# Designing a minibinder for a YqcC-like protein

The target is a YqcC-like domain-containing protein from Gammaproteobacteria, or possibly one domain of it. The site addressed by the 93-residue minibinder combines helical surfaces with loops, and presents aromatic, aliphatic and charged side chains.

Target sequence: MTKRTQLAGLLDDLQTELDQQGLWESMPPAPSAFDSQTPFFADTMAFTQWLQWVFIARFRAILDAQHPLPGQCDVAPMAEEALKEMDQETTQIIALLKQFDDHF

Starting binder sequence: SEEKVKDIARRVKEFNKRKEQVVKDFKEGKPNVEEARRLLKEAKKLKREALEPFLAGEGDYAGALYQAALNMIKIVKKIIEAVTGEEISDDDN

The predicted pose of the binder on its target:
């Protein structure tokens, strides 16, 4: 399997897990939510919304357009912090993000 | 451009209303496959149109519209496949 194929599979697994936990949304937040100057848009959206509408969206577009991958990706530490108090089971989301980060 | 992104956003909202009706019809046992196919073609067009501004750096909202189009493709594709048994390819271009 290529690195790009493995990353695409991890994005699929992330989407499936978010959906199974009831965290995958059909429509994006309001446009103004994306104008945030705060890391991970923490002031305008939940971390799981940022994962769906910013992180996954970005990597899907990069992979679909065959654009160069970014040189760095380190999202799992933020996921551990942001998700630690959620009622949902977040262990698999964090594990998948660690595997994703490991490709970089 | 900003005008292009606004047009795509408007069409995504209109699409969502039509998609909600197709999902409702499917759940009520009266699937509208013809409308689902029309929606699939529109969603693929929205996907292609949103990709350019997003990759050109016109902001994360363009990326969100790209993701919305992918959501739409997945939902209407599943409905068509469930009703017709066909396997729909992602390589429509």
């Amino acid at each position: 399997m290529t690195k790009r194929t493995q990353l695409a599979g991890l994005l699929d697994d992330l989407q499936t897990e978010l959906d199974q936990q009831g965290l995958w949304e059909s429509m994006p937040p309001a446009p103004s939510a994306f104008d945030s100057q705060t890391p991970f848009f923490a002031d305008t959206m939940a971390f799981t919304q940022w994962l769906q509408w910013v992180f996954i969206a970005r990597f899907r577009a990069i992979l679909d357009a065959q654009h160069p991958l970014p040189g760095q990706c380190d999202v799992a530490p933020m996921a551990e912090e942001a998700l630690k108090e959620m009622d949902q089971e977040t262990t698999q989301i964090i594990a998948l993000l660690k595997q994703f980060d490991d490709h970089f | 451009s900003e005008e292009k992104v606004k047009d795509i956003a408007r069409r995504v909202k209109e699409f969502n209303k039509r998609k909600e009706q197709v999902v409702k019809d499917f759940k009520e046992g009266k699937p509208n496959v013809e409308e689902a196919r029309r929606l699939l073609k529109e969603a693929k067009k929205l996907k292609r149109e949103a990709l350019e501004p997003f990759l050109a750096g016109e902001g994360d909202y363009a990326g969100a519209l790209y993701q919305a189009a992918l959501n739409m493709i997945k939902i209407v594709k599943k409905i068509i496949e469930a009703v017709t048994g066909e396997e729909i390819s992602d390589d429509d271009n």

The binder initially engages the target through its third helix, supported by the first and second. All structures and binding changes described here are computed from modelled interfaces, and none is measured. Each round makes substitutions in the baseline, the best binder so far.

## Round 1: N71L

Binder Asn71, in helix 3, rests against target Trp24 and hydrogen-bonds to it and to the backbone of Glu25 and Ser26. Following N71L, the target is predicted to be bound less well than by the baseline. Leucine touches target Trp24 and Trp53 but cannot form those hydrogen bonds, and the added nonpolar contact apparently does not compensate.

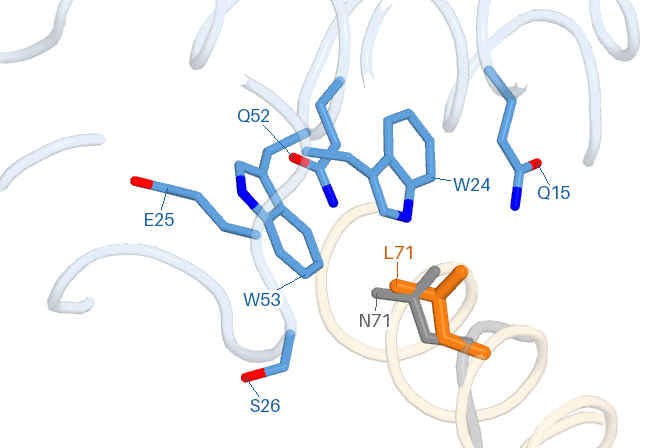
N71L (old side chain gray, new orange) near target Trp24, Glu25, Ser26 and Trp53 (blue). Dashes in these pictures mark polar contacts in a single prediction; the text goes by what most predictions agree on, which may be fewer bonds.

## Round 2: K47E+L51Y+F54L+Y61M

In helix 2, Lys47 grazes target Asp64, Leu51 meets Ala61, and Phe54 covers Ala57, Arg58 and Ala61. Binder Tyr61, in helix 3, lies against target Pro31 and Phe34. In silico, these substitutions should lower affinity sharply. No reliable pose emerges. Removing two interface rings is a plausible cause, but the effects cannot be separated.

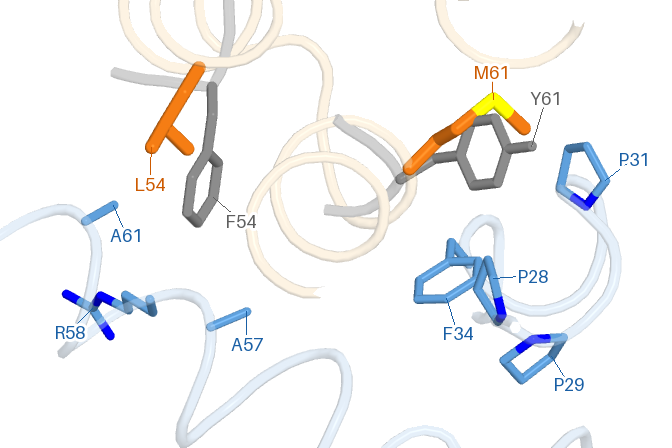
F54L and Y61M, laid onto the earlier pose, near target Pro31, Phe34, Ala57, Arg58 and Ala61.

## Round 3: K13I+L70E

Lys13, in helix 1, brushes target Met27, while Leu70, in helix 3, leans on target Arg60. Predicted affinity for K13I+L70E is severely compromised. Ile13 remains marginal, and Glu70 holds no stable contact despite its complementary charge. Leucine's nonpolar contact with the arginine may be the important loss.

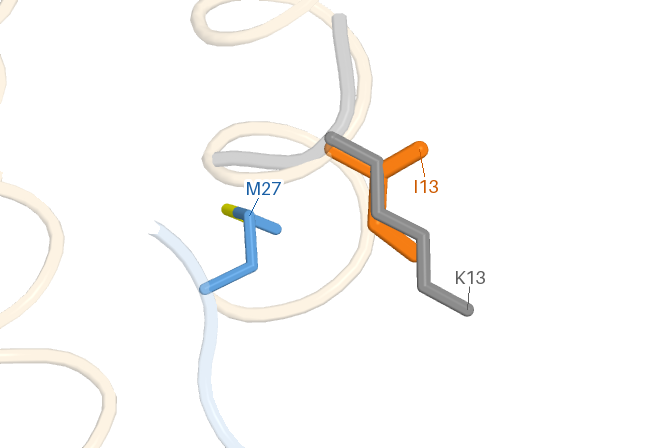
K13I beside target Met27.

## Round 4: F54Y+Y61D

Phe54 sits against target Ala57, Arg58 and Ala61, and binder Tyr61 against target Pro31 and Phe34. The F54Y+Y61D variant is expected to perform far worse than the baseline. Its pose is uncertain. Aspartate facing a nonpolar patch is the likelier problem, since F54Y only adds a hydroxyl.

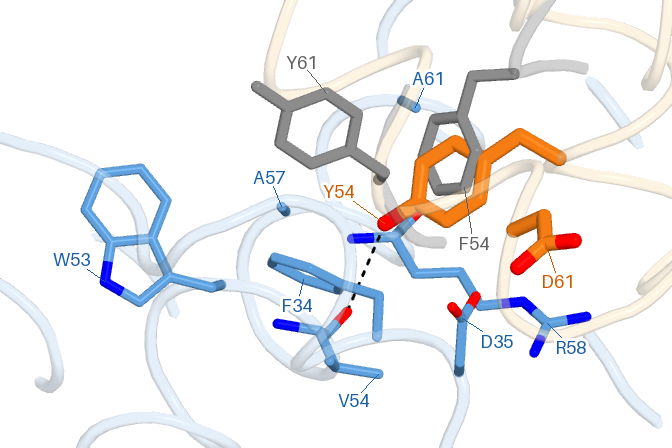
F54Y and Y61D near target Phe34, Trp53, Ala57, Arg58 and Ala61.

## Round 5: L55Y+N71S

Leu55, in helix 2, contacts target Ala61 and His67, while Asn71 hydrogen-bonds to the target's Trp24 loop. Following L55Y+N71S, predicted binding weakens. Tyr55 adds contact with target Ala65 and hydrogen bonds to the backbone of Ala61 and Ile62, but Ser71 scarcely reaches Trp24. Shortening residue 71 may outweigh those gains.

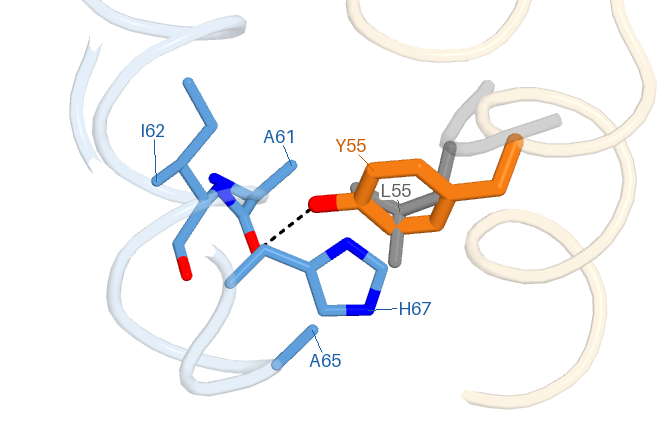
L55Y near target Ala61, Ile62, Ala65 and His67.

## Round 6: L51Y

Binder Leu51 lies against target Ala61. In silico, L51Y should lower affinity. Tyrosine merely skims target Asp64, and other contacts rearrange: binder Phe54 loses target Arg58, Leu55 loses His67, and Asp60 loses Phe41. The ring is probably too bulky to fit without shifting the binder.

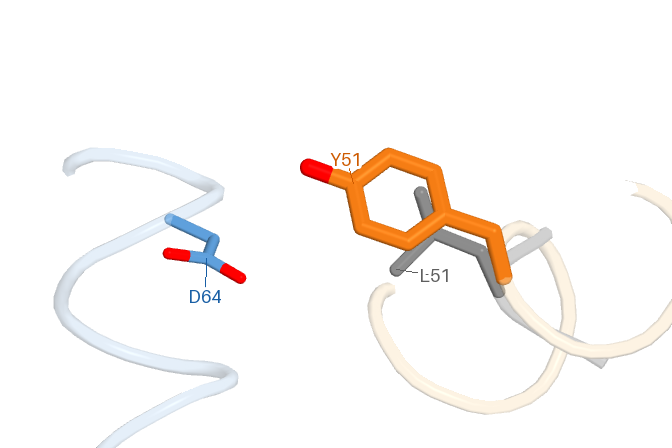
L51Y near target Asp64, with the old binder laid onto the new pose.

## Round 7: L55E

Binder Leu55 touches target Ala61 and His67. Predicted affinity for L55E is essentially unaltered, and the baseline stays. Glutamate keeps target His67 and exchanges Ala61 for Ala65, suggesting a position exposed enough to accommodate a charge.

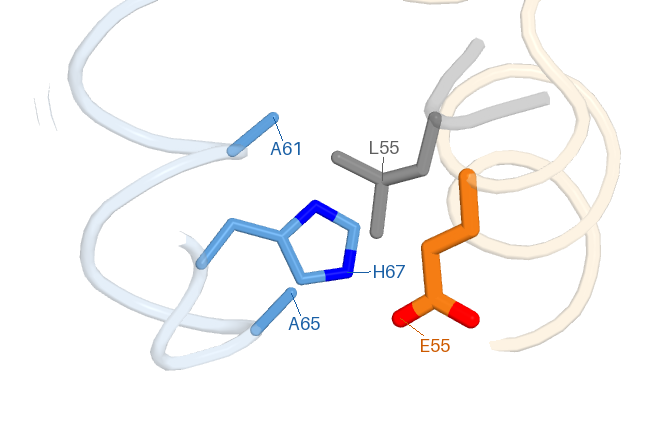
L55E near target Ala61, Ala65 and His67.

## Round 8: F54Y+E58M

Phe54 contacts target Ala57, Arg58 and Ala61, whereas binder Glu58, in a loop, has no lasting partner. The F54Y+E58M variant is predicted to outperform the baseline, and replaces it. Tyr54 keeps target Arg58 and Ala61, and Met58 makes no stable contact. Binder Tyr66 and Gln67 gain hydrogen bonds to target Arg60, the former through its backbone. Better seating of helix 3 may explain the gain, though neither substitution can be credited alone.

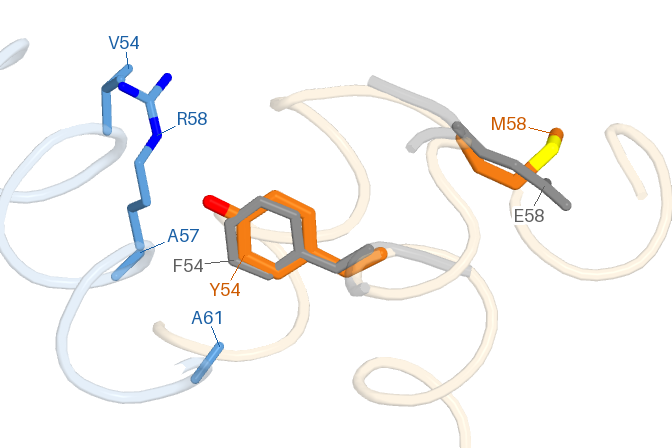
F54Y and E58M near target Val54, Ala57, Arg58 and Ala61.

## Round 9: N16R+Y54F

Asn16, in helix 1, touches target Met27, and Tyr54 touches target Arg58 and Ala61. Following N16R+Y54F, the target is expected to be bound less well. Arg16 retains Met27 and Phe54 regains target Ala57, so contacts do not explain the decline. It is consistent with a preference for tyrosine, but N16R could equally be responsible.

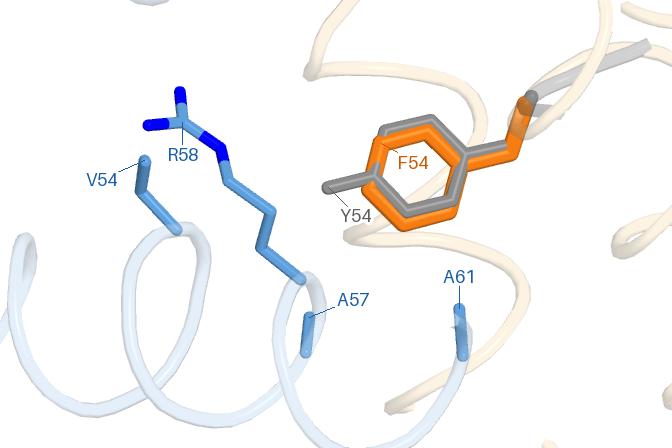
Y54F near target Val54, Ala57, Arg58 and Ala61.

## Round 10: K13R+K47N+Y54Q+Y61I

Lys13 and Lys47 lightly touch target Met27 and Asp64, respectively. Binder Tyr54 covers target Arg58 and Ala61, and binder Tyr61 covers Pro31 and Phe34. In silico, this combination should greatly lower affinity. No dependable pose remains. As in round 2, both rings are removed, and their broad surfaces may be needed to seat the binder.

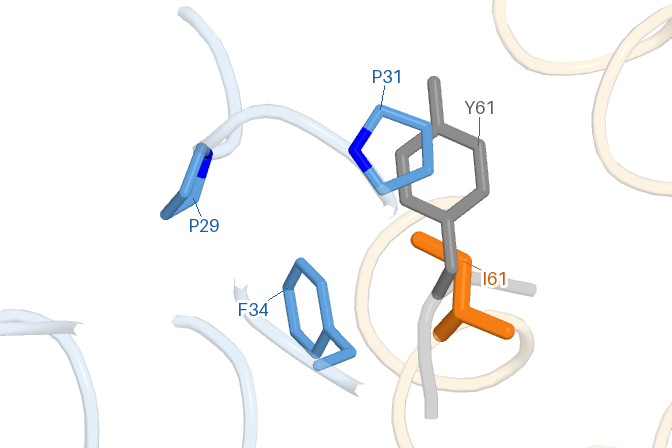
Y61I near target Pro29, Pro31 and Phe34.

## Round 11: F15A

Phe15, in helix 1, has no persistent target contact. Predicted affinity for F15A is improved, and the variant becomes the baseline. Alanine also stays clear of the target, so contacts offer no explanation. Its high helix propensity, or a change in the binder's internal packing, might contribute.

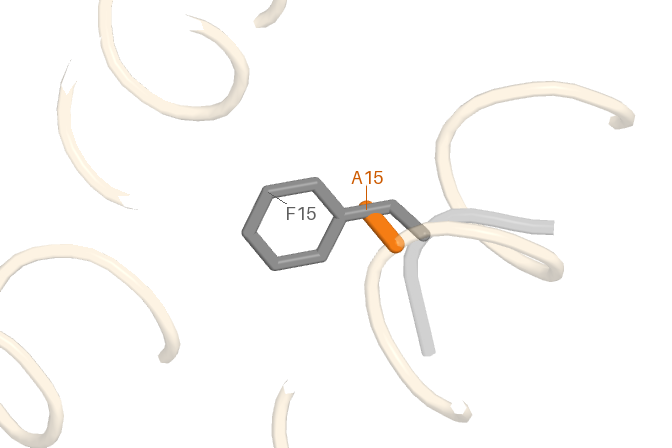
F15A, with no target residue close enough to be drawn.

## Round 12: A43L+Q67L+K74R+D90E

In helix 3, Gln67 contacts target Trp24, Trp53 and Ala57 and hydrogen-bonds to Arg60, while Lys74 grazes target Gln15 and Thr16. Binder Ala43 (helix 2) and Asp90 (a loop) have no regular partners. The combined variant is predicted to perform better than the baseline, and is carried forward.

Leu67 nestles among target Gln52, Trp53, Ile56 and Ala57, a largely nonpolar surface suited to leucine. Arg74 forms a salt bridge with target Asp12, although it also approaches the like-charged Arg60. Leu43 and Glu90 remain unengaged, making Q67L and K74R the likelier contributors, though neither is isolated. Binder Asn71 loses its hydrogen bonds to target Trp24 and Glu25, so these appear dispensable in this setting.

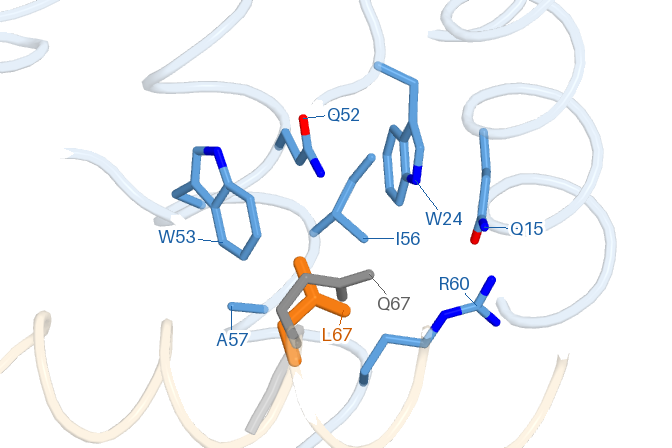
Q67L near target Trp24, Gln52, Trp53, Ile56, Ala57 and Arg60.

## Round 13: K19A+K44W

Lys19, in helix 1, just reaches target Ser26, and Lys44, in helix 2, has no stable contact. Following K19A+K44W, the target is predicted to be bound about as well as before, and the baseline stays. Neither new residue engages the target, which probably explains the indifference.

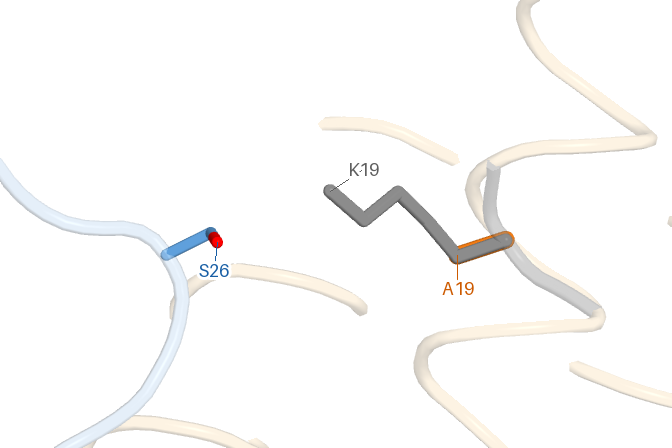
K19A near target Ser26.

## Round 14: L51P+A68I+N71E+R74L

Leu51 meets target Ala61. In helix 3, Ala68 touches target Trp53, Asn71 touches Trp24, and Arg74 pairs with Asp12. In silico, these substitutions should lower affinity substantially. Ile68 adds target Pro28, but Pro51 and Glu71 make only glancing contacts and Leu74 gives up the salt bridge. Proline may also distort helix 2, leaving several possible causes.

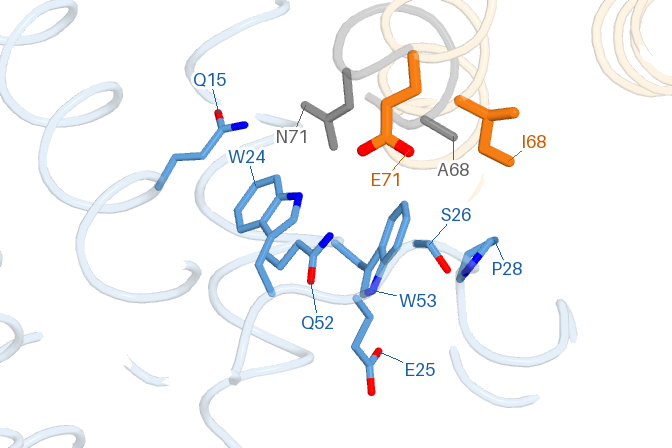
N71E and A68I near target Trp24, Glu25, Pro28, Gln52 and Trp53.

## Round 15: L55F

In this baseline, Leu55 contacts target His67. Predicted affinity for L55F is about the same, so leucine is kept. Phenylalanine additionally reaches target Ala61, Ile62 and Ala65. Together with L55E, this suggests that extra contact here is worth little.

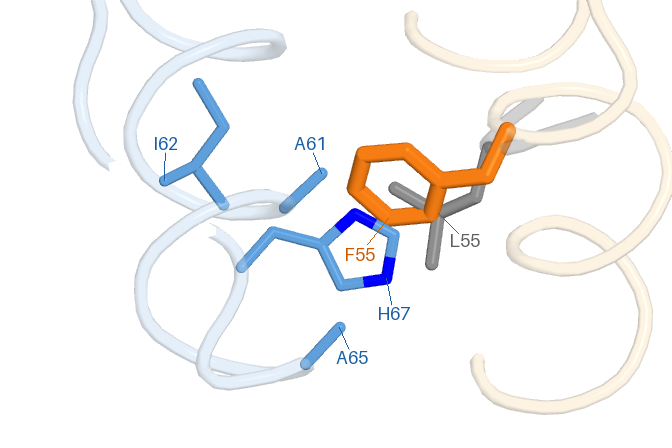
L55F near target Ala61, Ile62, Ala65 and His67.

## Round 16: V22L

Val22, in helix 1, makes no sustained target contact. The V22L variant is expected to perform on par with the baseline, which is retained. Leucine likewise stays off the interface, where this conservative change seems to be tolerated.

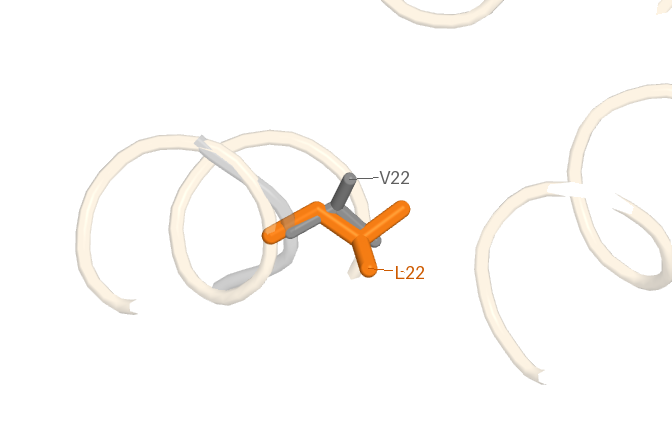
V22L, with no target residue near enough to be drawn.

## Round 17: K13R+Y54Q

Lys13 brushes target Met27, and Tyr54 lies against target Arg58 and Ala61. Following K13R+Y54Q, predicted binding weakens. Arg13 meets Met27 more fully, but Gln54 disengages. Binder Lys47 loses a salt bridge to target Asp64, and Tyr66 loses its hydrogen bond to the target's Arg60 backbone. The ring at position 54 therefore probably helps position neighbouring contacts.

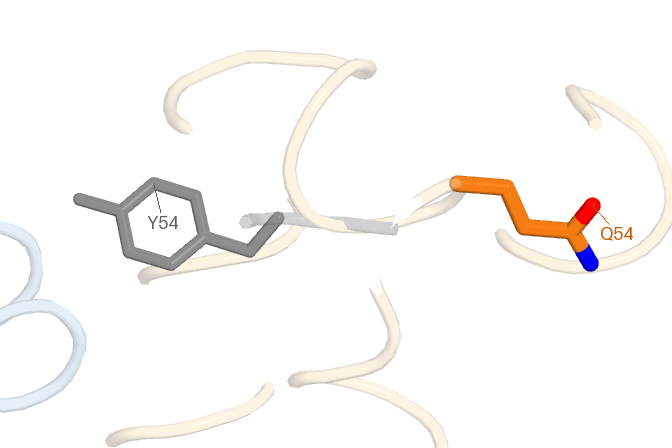
Y54Q, with the old binder laid onto the new pose and no target residue close enough to be drawn.

## The best design and what the target favors

The best design is the round 12 baseline, which carries F15A+A43L+F54Y+E58M+Q67L+K74R+D90E. It is predicted to bind far better than the starting binder, with a confidently modelled interface.

Final binder sequence: SEEKVKDIARRVKEANKRKEQVVKDFKEGKPNVEEARRLLKELKKLKREALEPYLAGMGDYAGALYLAALNMIRIVKKIIEAVTGEEISEDDN

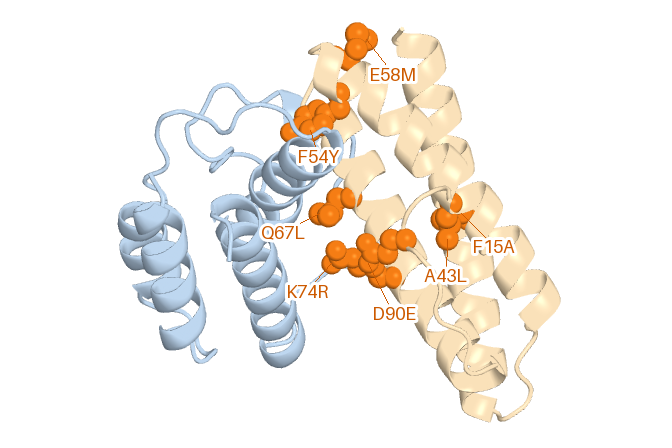
The final complex, with the target pale blue, the binder pale orange and side chains that differ from the start as orange spheres.

The predictions favor an interface carried by helix 3, with an aromatic residue at binder position 61 against target Pro31 and Phe34, leucine at 67 beside Trp53 and Ile56, and leucine at 70 against Arg60. Binder Ala64 and Ala68 offer small side chains to target Trp53, and Tyr66 hydrogen-bonds to target Arg60 and Asp64, though none is varied alone. Asparagine at 71, next to target Trp24, fares better than the alternatives tried. Helix 2 is best served by leucine at 51 and a ring, possibly tyrosine in preference to phenylalanine, at 54, both facing target Ala61.

The favored design also matches the target's charges, pairing binder Lys47 with target Asp64, binder Asp60 with target Arg58, and binder Arg74 with target Asp12. Binder position 55 is permissive, and the gain from F15A shows that residues outside the interface can matter. The predictions argue against a bulky ring or proline at 51, removal of the rings at 54 and 61, and acidic residues at 61, 70 or 71, although most of these warnings rest on combined substitutions.